Client: My target is a YtkA-like domain-containing protein from Alphaproteobacteria: MELDLSTTRPSSFKKFIVSVNSSLTPIAINKIHSWEIRVKTPDGRPVNDATITIIGGMPMHQHGMPTAPRVTKNLGQGRYLLEGMKFSMTGWWELIVQIDAGSFQDNVTFNLMLR

My starting design is an 86-residue minibinder: MKLEKFLKKAVKRLKKVAKKDKGIRLRILAQPGENGLKFFLIIDSSKASEEAVKEVEAIYRELRAKAKEFKDDKEVAEEIEELMKE

In silico complex, binder last:
Amino acid sequence: MELDLSTTRPSSFKKFIVSVNSSLTPIAINKIHSWEIRVKTPDGRPVNDATITIIGGMPMHQHGMPTAPRVTKNLGQGRYLLEGMKFSMTGWWELIVQIDAGSFQDNVTFNLMLR
Amino acid sequence: MKLEKFLKKAVKRLKKVAKKDKGIRLRILAQPGENGLKFFLIIDSSKASEEAVKEVEAIYRELRAKAKEFKDDKEVAEEIEELMKE
């Protein structure tokens, strides 16, 4: 399997470094939980003015998430609370994070392999 | 329709860059949302040249700016998704 399961990745256009962290470890199927998203510039400065859009899905099954997670709090220091996460099946999921901050529009995809 | 022609050209341009620089893997997904269609560009550019990444970004910005004029066009989103699959 060649999937990159890193939880910290540079965004597609290199405008940001993005990290994700689940409040539920390990992630249980069909359990609503939260994630923290951290957004930094490449030189390590926190990005506090981001608008973040989330979409999740299973590439092999064309399934979306059973919920519509959204950012509910700006926690400061580049951290954002994402509520409403829920995964309906085991297997490979993609979490697509779209970021608008300042004049930049960028995105990043995280892979999850859920058991 | 003019938006459709623009989108087809933009997708074609993106595919050309990805053919020239195999460090770019590119997908565009369109999904219905609360305010119409939302577009998501999935890209892995970790091994791509800086010039190729900048070219893709420029095309992406044009696409996003144009889509704001027609953000509830579900037919356009479906067409983009199909074009990216090919």

How does it sit?

Consultant: It lays two strands and a helix against the target's sheet and a neighbouring loop. On the binder's strands, Q31, F40 and I42 cover a patch formed by target T53, I55, I96 and Q98, R27 pairs with target E94, and backbone hydrogen bonds reach target S12 and N107. The binder's second helix packs around target F13, while its E57 and R64 form salt bridges with target K15 and D100. All structures and outcomes here come from a structural model, so they are plausible but untested predictions.

Client: Each mutant alters the best binder so far, the parent. What does R27→E + F40→I + L41→W do?

Consultant: Predicted affinity decreases, and no reliable pose emerges. E27 would put a negative charge beside target E94, I40 would shrink the cover over target I55, and W41 might crowd target F13. Any of these could contribute.

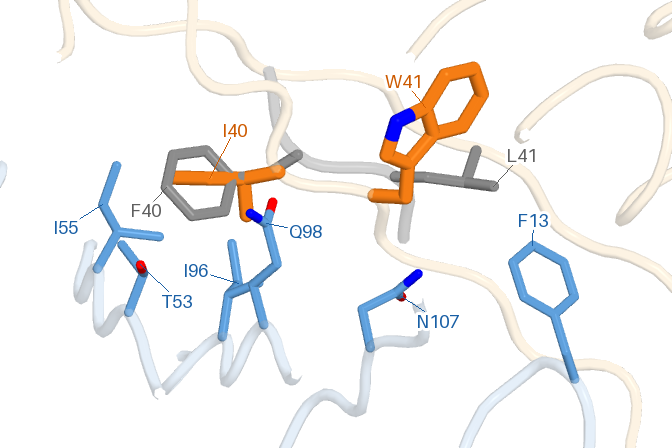
F40→I + L41→W overlaid on the parent's pose near target F13, I55 and I96, with old side chains gray, new ones orange and target residues blue. These views use one predicted model apiece and draw its polar contacts as dashes; only those that persist from model to model count as bonds in the text.

Client: And E79→L?

Consultant: Predicted binding is improved, making this the parent. Neither side chain at this third-helix position steadily touches the target. Elsewhere, binder S45 gains a backbone hydrogen bond to target S12 and binder V56 loosens from target F13, but the contacts offer no clear explanation.

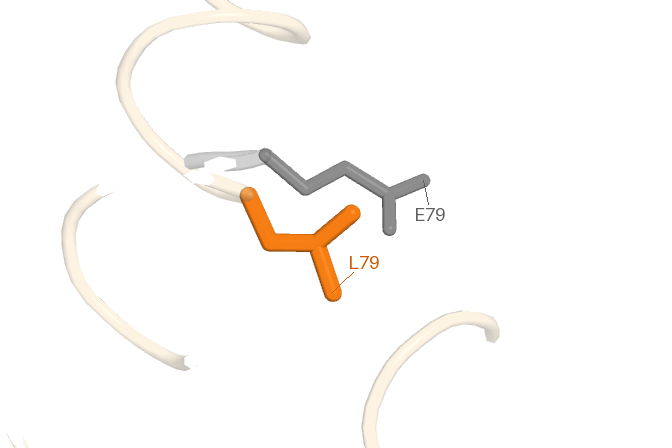
E79→L, with the old binder overlaid on the new pose and no target residue close enough to show.

Client: What about R25→I + D44→L + E57→R + R61→Y?

Consultant: This mutant is predicted to bind much more weakly, with no dependable pose. It removes the side chains that pair with target E94 and K15 and hydrogen-bond to target S103; D44 only grazed the target. R57 might also repel target K15.

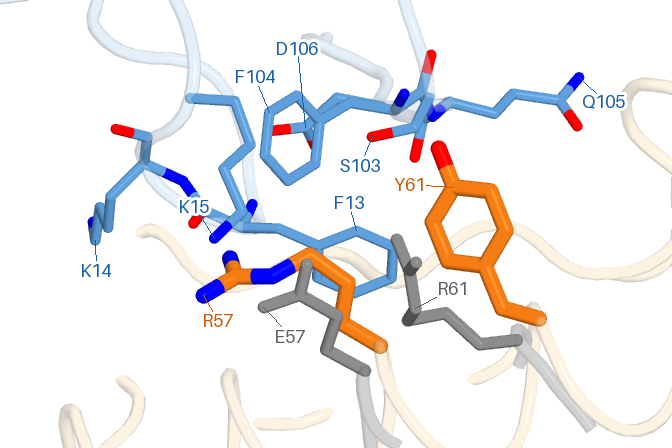
E57→R + R61→Y overlaid on the parent's pose near target F13, K15 and S103.

Client: How does S46→D fare?

Consultant: Predicted binding is essentially unchanged, so the parent stays. This loop position trades a backbone hydrogen bond with target K14 for a salt bridge with target R9. Binder D44 gains a hydrogen bond to target T109 while S45 loses one to target S12, so the exchanges may cancel.

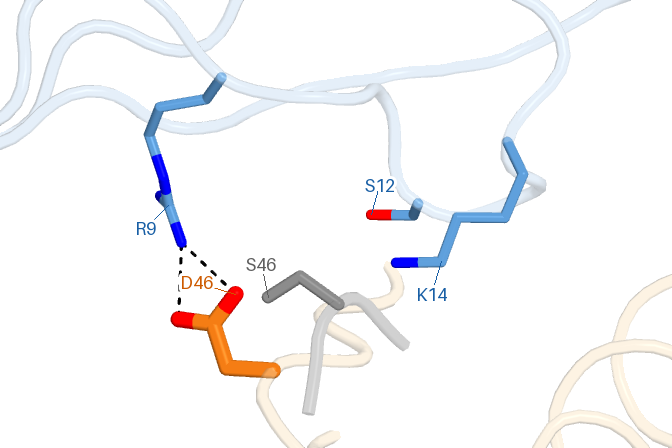
S46→D beside target R9, S12 and K14.

Client: And S46→D + V53→I + M84→L?

Consultant: Predicted affinity increases, and all three mutations carry forward. D46 again pairs with target R9. On the second helix, V53 touched target F13, whereas the larger I53 also reaches target K14. Position 84 makes no lasting contact. Since D46 alone was neutral, fuller packing may help, though I53 is never tested separately.

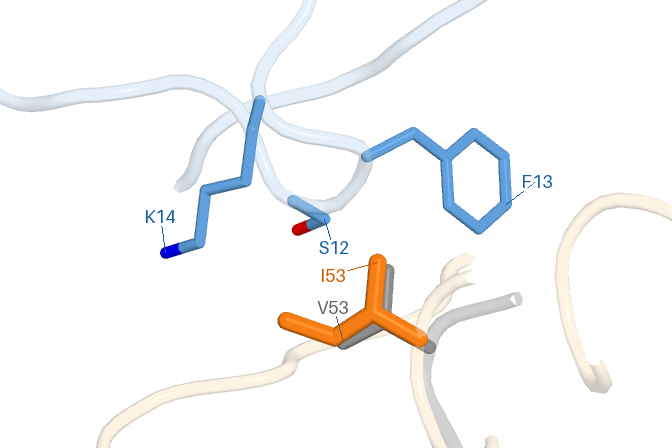
V53→I beside target S12, F13 and K14.

Client: What happens with A30→K + F39→Y + A52→S + R61→N?

Consultant: The mutant is predicted to bind more tightly and becomes the parent. None of the new residues holds a steady target contact, and N61 gives up the hydrogen bond to target S103. However, binder Y60 now packs and hydrogen-bonds with target Q105, and R64 switches from a hydrogen bond there to a salt bridge with target D100. The benefit may be indirect, and no single mutation can claim it.

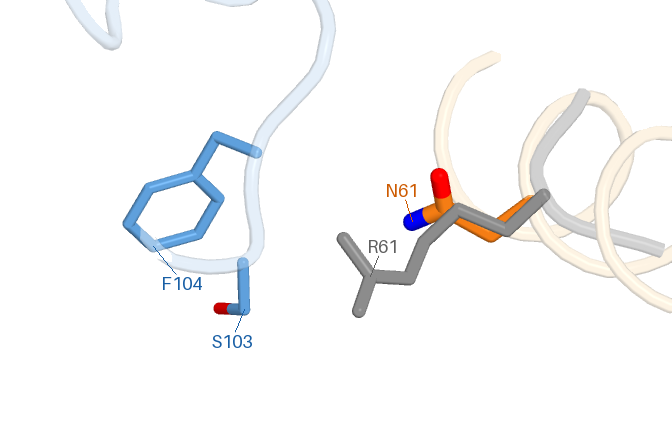
R61→N near target S103 and F104.

Client: What about V56→L + E57→L + R64→Y?

Consultant: Predicted binding is sharply reduced. L56, like the valine, only brushes target F13. L57 packs against target F13 and F104, and Y64 against target Q105, but the salt bridges to target K15 and D100 disappear. Greasier helix side chains seem a poor exchange here.

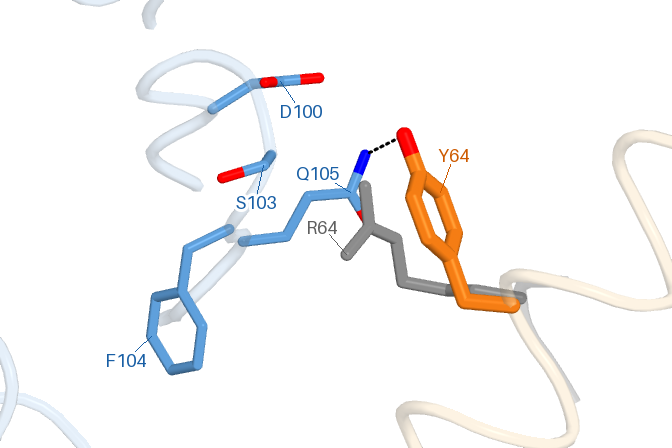
R64→Y near target D100, F104 and Q105.

Client: And G23→L + A58→K + R64→V?

Consultant: Predicted affinity holds about level, and the parent is retained. Positions 23 and 58 make no steady target contact. V64 loses the bridge to target D100 and scarcely reaches target Q105, while binder D46 gains contacts with target P10 and K14. That bridge therefore looks dispensable, at least in this combination.

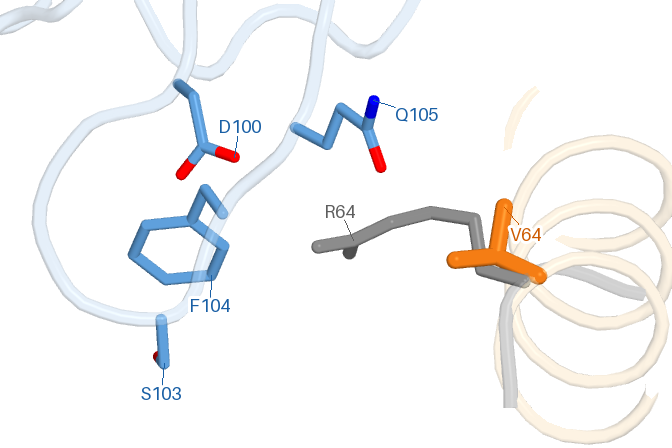
R64→V near target D100 and Q105.

Client: How about Q31→M + F40→V + S45→K?

Consultant: Predicted affinity decreases steeply. M31 spreads across more of the target's sheet but loses the hydrogen bond to the backbone of target I54. V40 leaves target T53 and I55 for Q98, and K45 moves its hydrogen bond from target S12 to P10. Binder L29 also loses target I55, so methionine's extra reach apparently cannot replace the original fit.

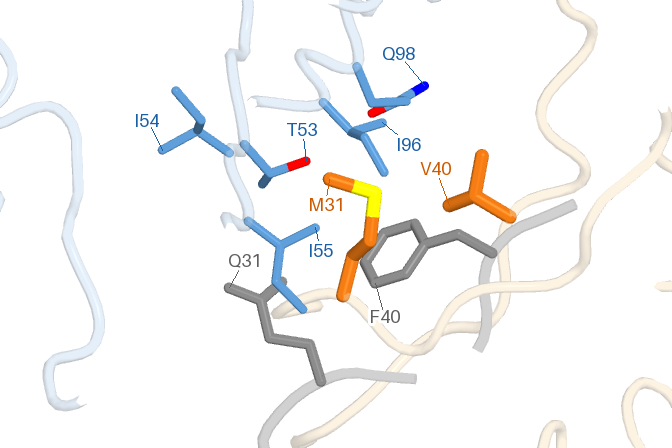
Q31→M + F40→V near target T53, I54, I55 and Q98, with the old binder overlaid on the new pose.

Client: What does R27→F + I43→F + S45→I + E57→I do?

Consultant: Predicted binding is greatly reduced, and the pose becomes uncertain. The new side chains cannot form the salt bridges to target E94 and K15 or serine's hydrogen bond to target S12. F43 may also be too bulky beside target F13.

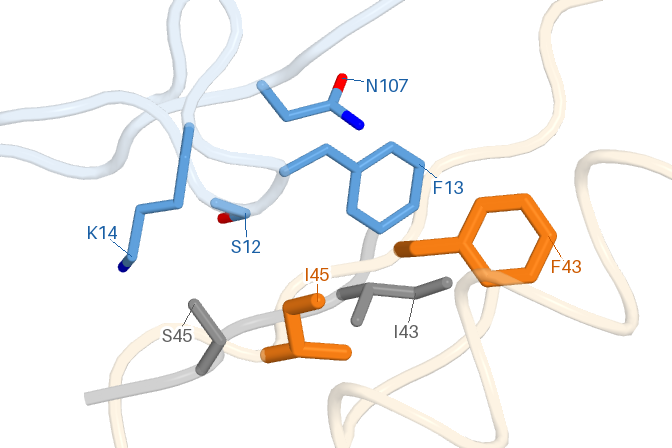
I43→F + S45→I near target S12, F13 and N107.

Client: And R27→L alone?

Consultant: It is predicted to bind more weakly. Arginine on the first strand formed a salt bridge with target E94, whereas leucine merely grazes target I96. This isolated mutation suggests that the positive charge matters.

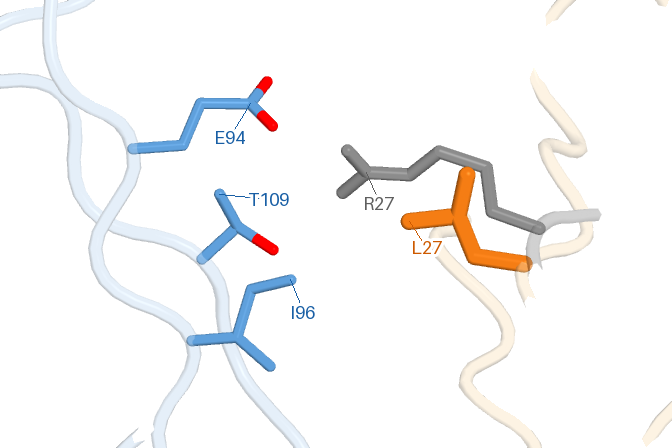
R27→L near target E94 and I96.

Client: What about F40→Y + S45→A + I53→L?

Consultant: Predicted affinity decreases markedly, which the contacts do little to explain. Y40 keeps target T53 and I55 and adds Q98. A45 loses the serine hydroxyl but bonds to target S12 through its backbone, and L53 still touches target F13 and K14. Similar contacts may conceal a poorer fit.

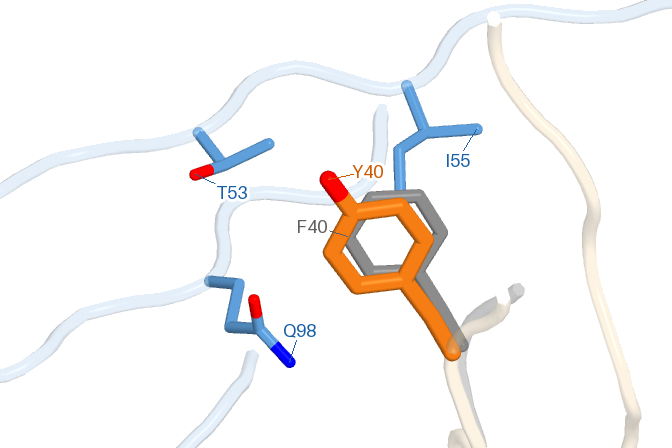
F40→Y against target T53, I55 and Q98.

Client: And Q31→V + I42→V + D46→S + E57→R?

Consultant: The mutant is predicted to bind far more weakly, and its pose shifts. V31 leaves target I54 and I55 for target G64, V42 retains little contact with target I96, and S46 loses the bridge to target R9. R57 brings a positive charge close to target K15, probably turning attraction into repulsion.

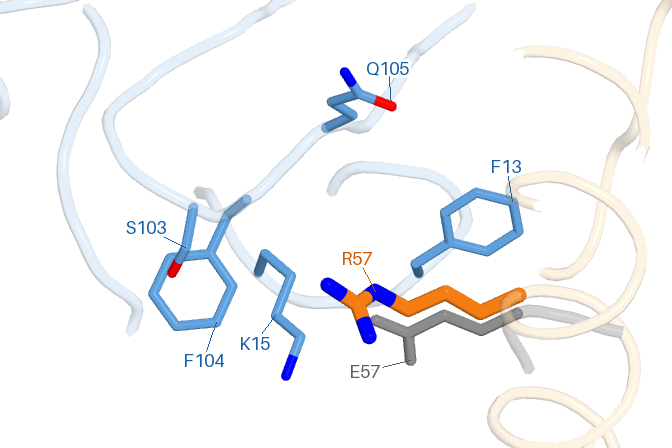
E57→R near target F13 and K15.

Client: How does I43→V fare?

Consultant: Predicted binding is effectively unchanged, so the parent keeps isoleucine. Valine preserves this strand's backbone hydrogen bonds to target S12 and N107 and its packing on target F13, and also touches target S12. The smaller side chain seems sufficient.

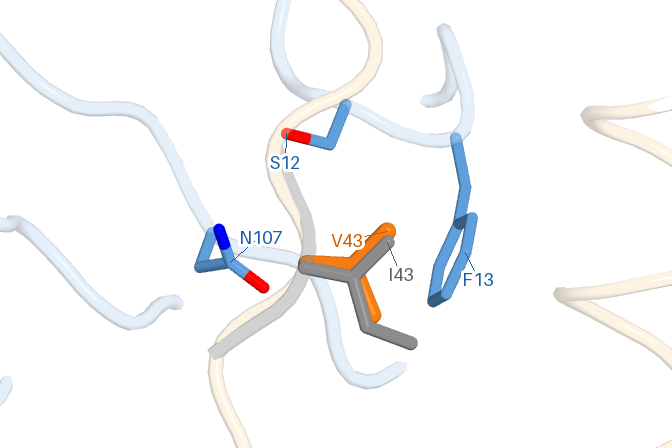
I43→V among target S12, F13 and N107.

Client: And I43→L?

Consultant: Predicted affinity decreases. Leucine makes the same contacts as valine, and both mutants lose the bridge from binder R64 to target D100, so contacts do not separate them. Isoleucine and valine branch at the beta carbon, which generally suits strands and may be the difference.

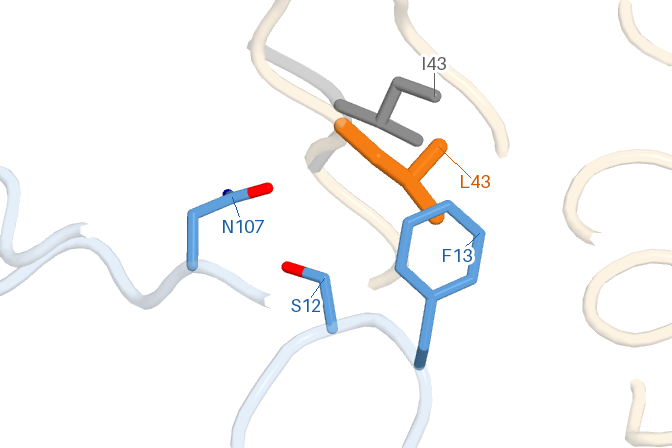
I43→L among target S12, F13 and N107.

Client: What happens with Q31→L + F40→I + E57→L?

Consultant: Predicted binding is reduced. L31 still packs against target I55 but cannot hydrogen-bond to target I54. I40 withdraws from target T53 and I55, and L57 keeps target F13 without the bridge to K15. Both polar pairing and aromatic cover are lost, so the cause is unresolved.

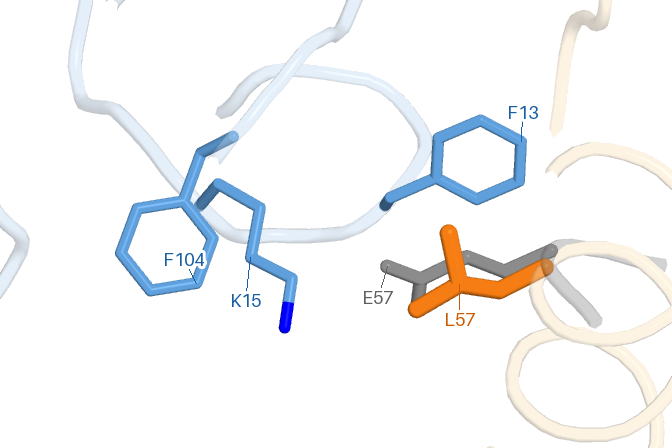
E57→L near target F13, K15 and F104.

Client: What about F40→S + D46→P + R64→V?

Consultant: Predicted affinity decreases substantially. S40 hydrogen-bonds to target Q98 but abandons target T53 and I55, while P46 and V64 lose their bridges to target R9 and D100. V64 was tolerated earlier, which points toward the missing ring or the proline's backbone constraint.

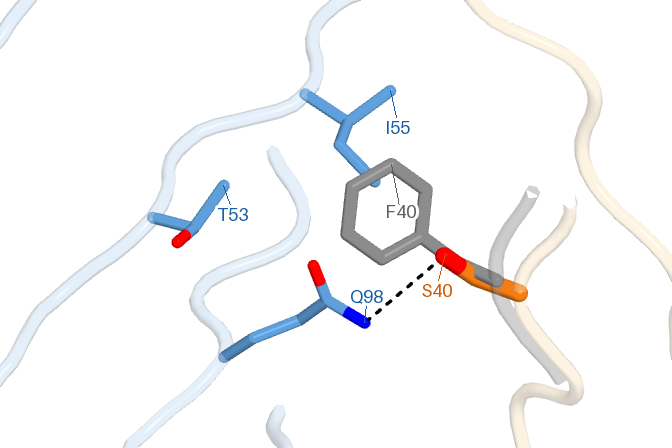
F40→S near target T53, I55 and Q98.

Client: And I42→M + I53→V + R64→E?

Consultant: This one is predicted to bind much more weakly. M42 keeps target I96 and N107, but V53 no longer reaches target K14. E64 replaces the partner of target D100 with a like charge, and binder Y60 loses its hold on target Q105. Weakened helix contacts are a plausible cause.

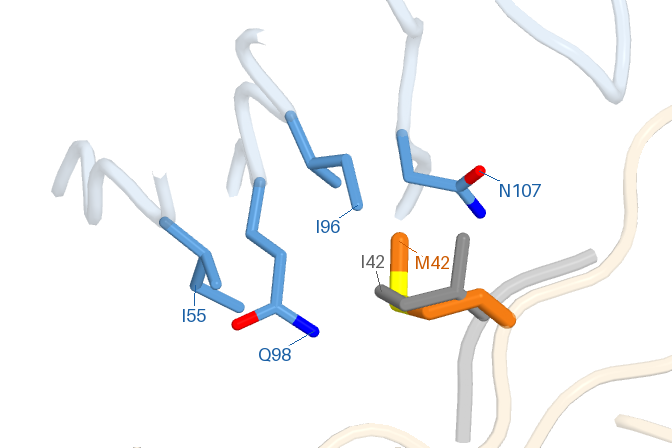
I42→M near target I55, I96 and N107.

Client: How about I42→R + I43→L + E57→M?

Consultant: Predicted binding is severely reduced, with no trustworthy pose. R42 would put a charge against hydrophobic target I96, L43 was already unfavorable alone, and M57 cannot form a salt bridge with target K15.

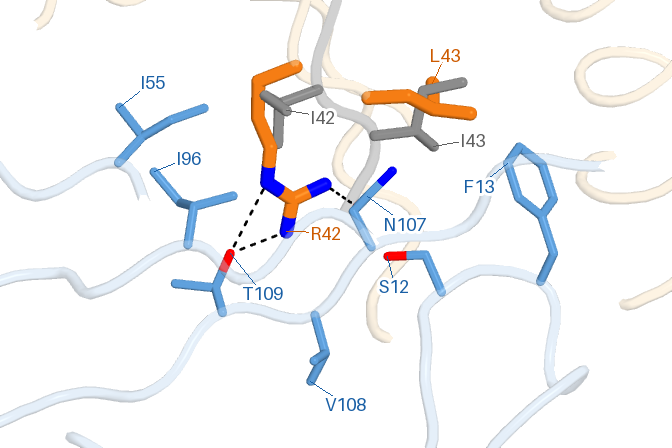
I42→R + I43→L near target F13, I96 and N107.

Client: Which design comes out best?

Consultant: The one carrying A30→K + F39→Y + S46→D + A52→S + V53→I + R61→N + E79→L + M84→L. It has a confidently modelled interface and is predicted to bind far more tightly than the start: MKLEKFLKKAVKRLKKVAKKDKGIRLRILKQPGENGLKYFLIIDSDKASEESIKEVEAIYNELRAKAKEFKDDKEVAELIEELLKE

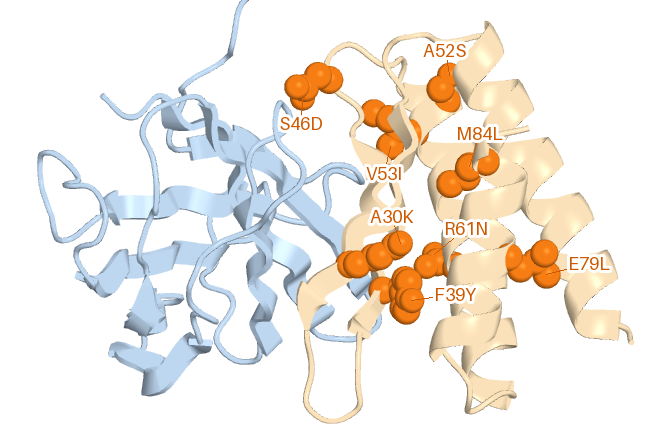
The final complex, with the target pale blue, the binder pale orange and side chains that differ from the start as orange spheres.

Client: So what does this target want from a binder?

Consultant: The predictions favor hydrophobic packing bordered by matched polar groups. Binder L29, F40 and I42 cover the patch around target I55 and I96, with Q31 hydrogen-bonding alongside. Position 43 suits isoleucine or valine, its backbone bonded to target S12 and N107. Binder I53, E57 and Y60 surround target F13, and S45 hydrogen-bonds to target S12.

They also favor arginines at binder 25 and 27 facing target E94, and glutamate at 57 facing target K15. The bridges from binder D46 and R64 appear less important. The isolated mutations argue against leucine at 27 or 43. With less certainty, since these come from combined mutations, the predictions disfavor replacing F40 or E57, putting a charge at 42, and setting like charges opposite target E94, K15 or D100.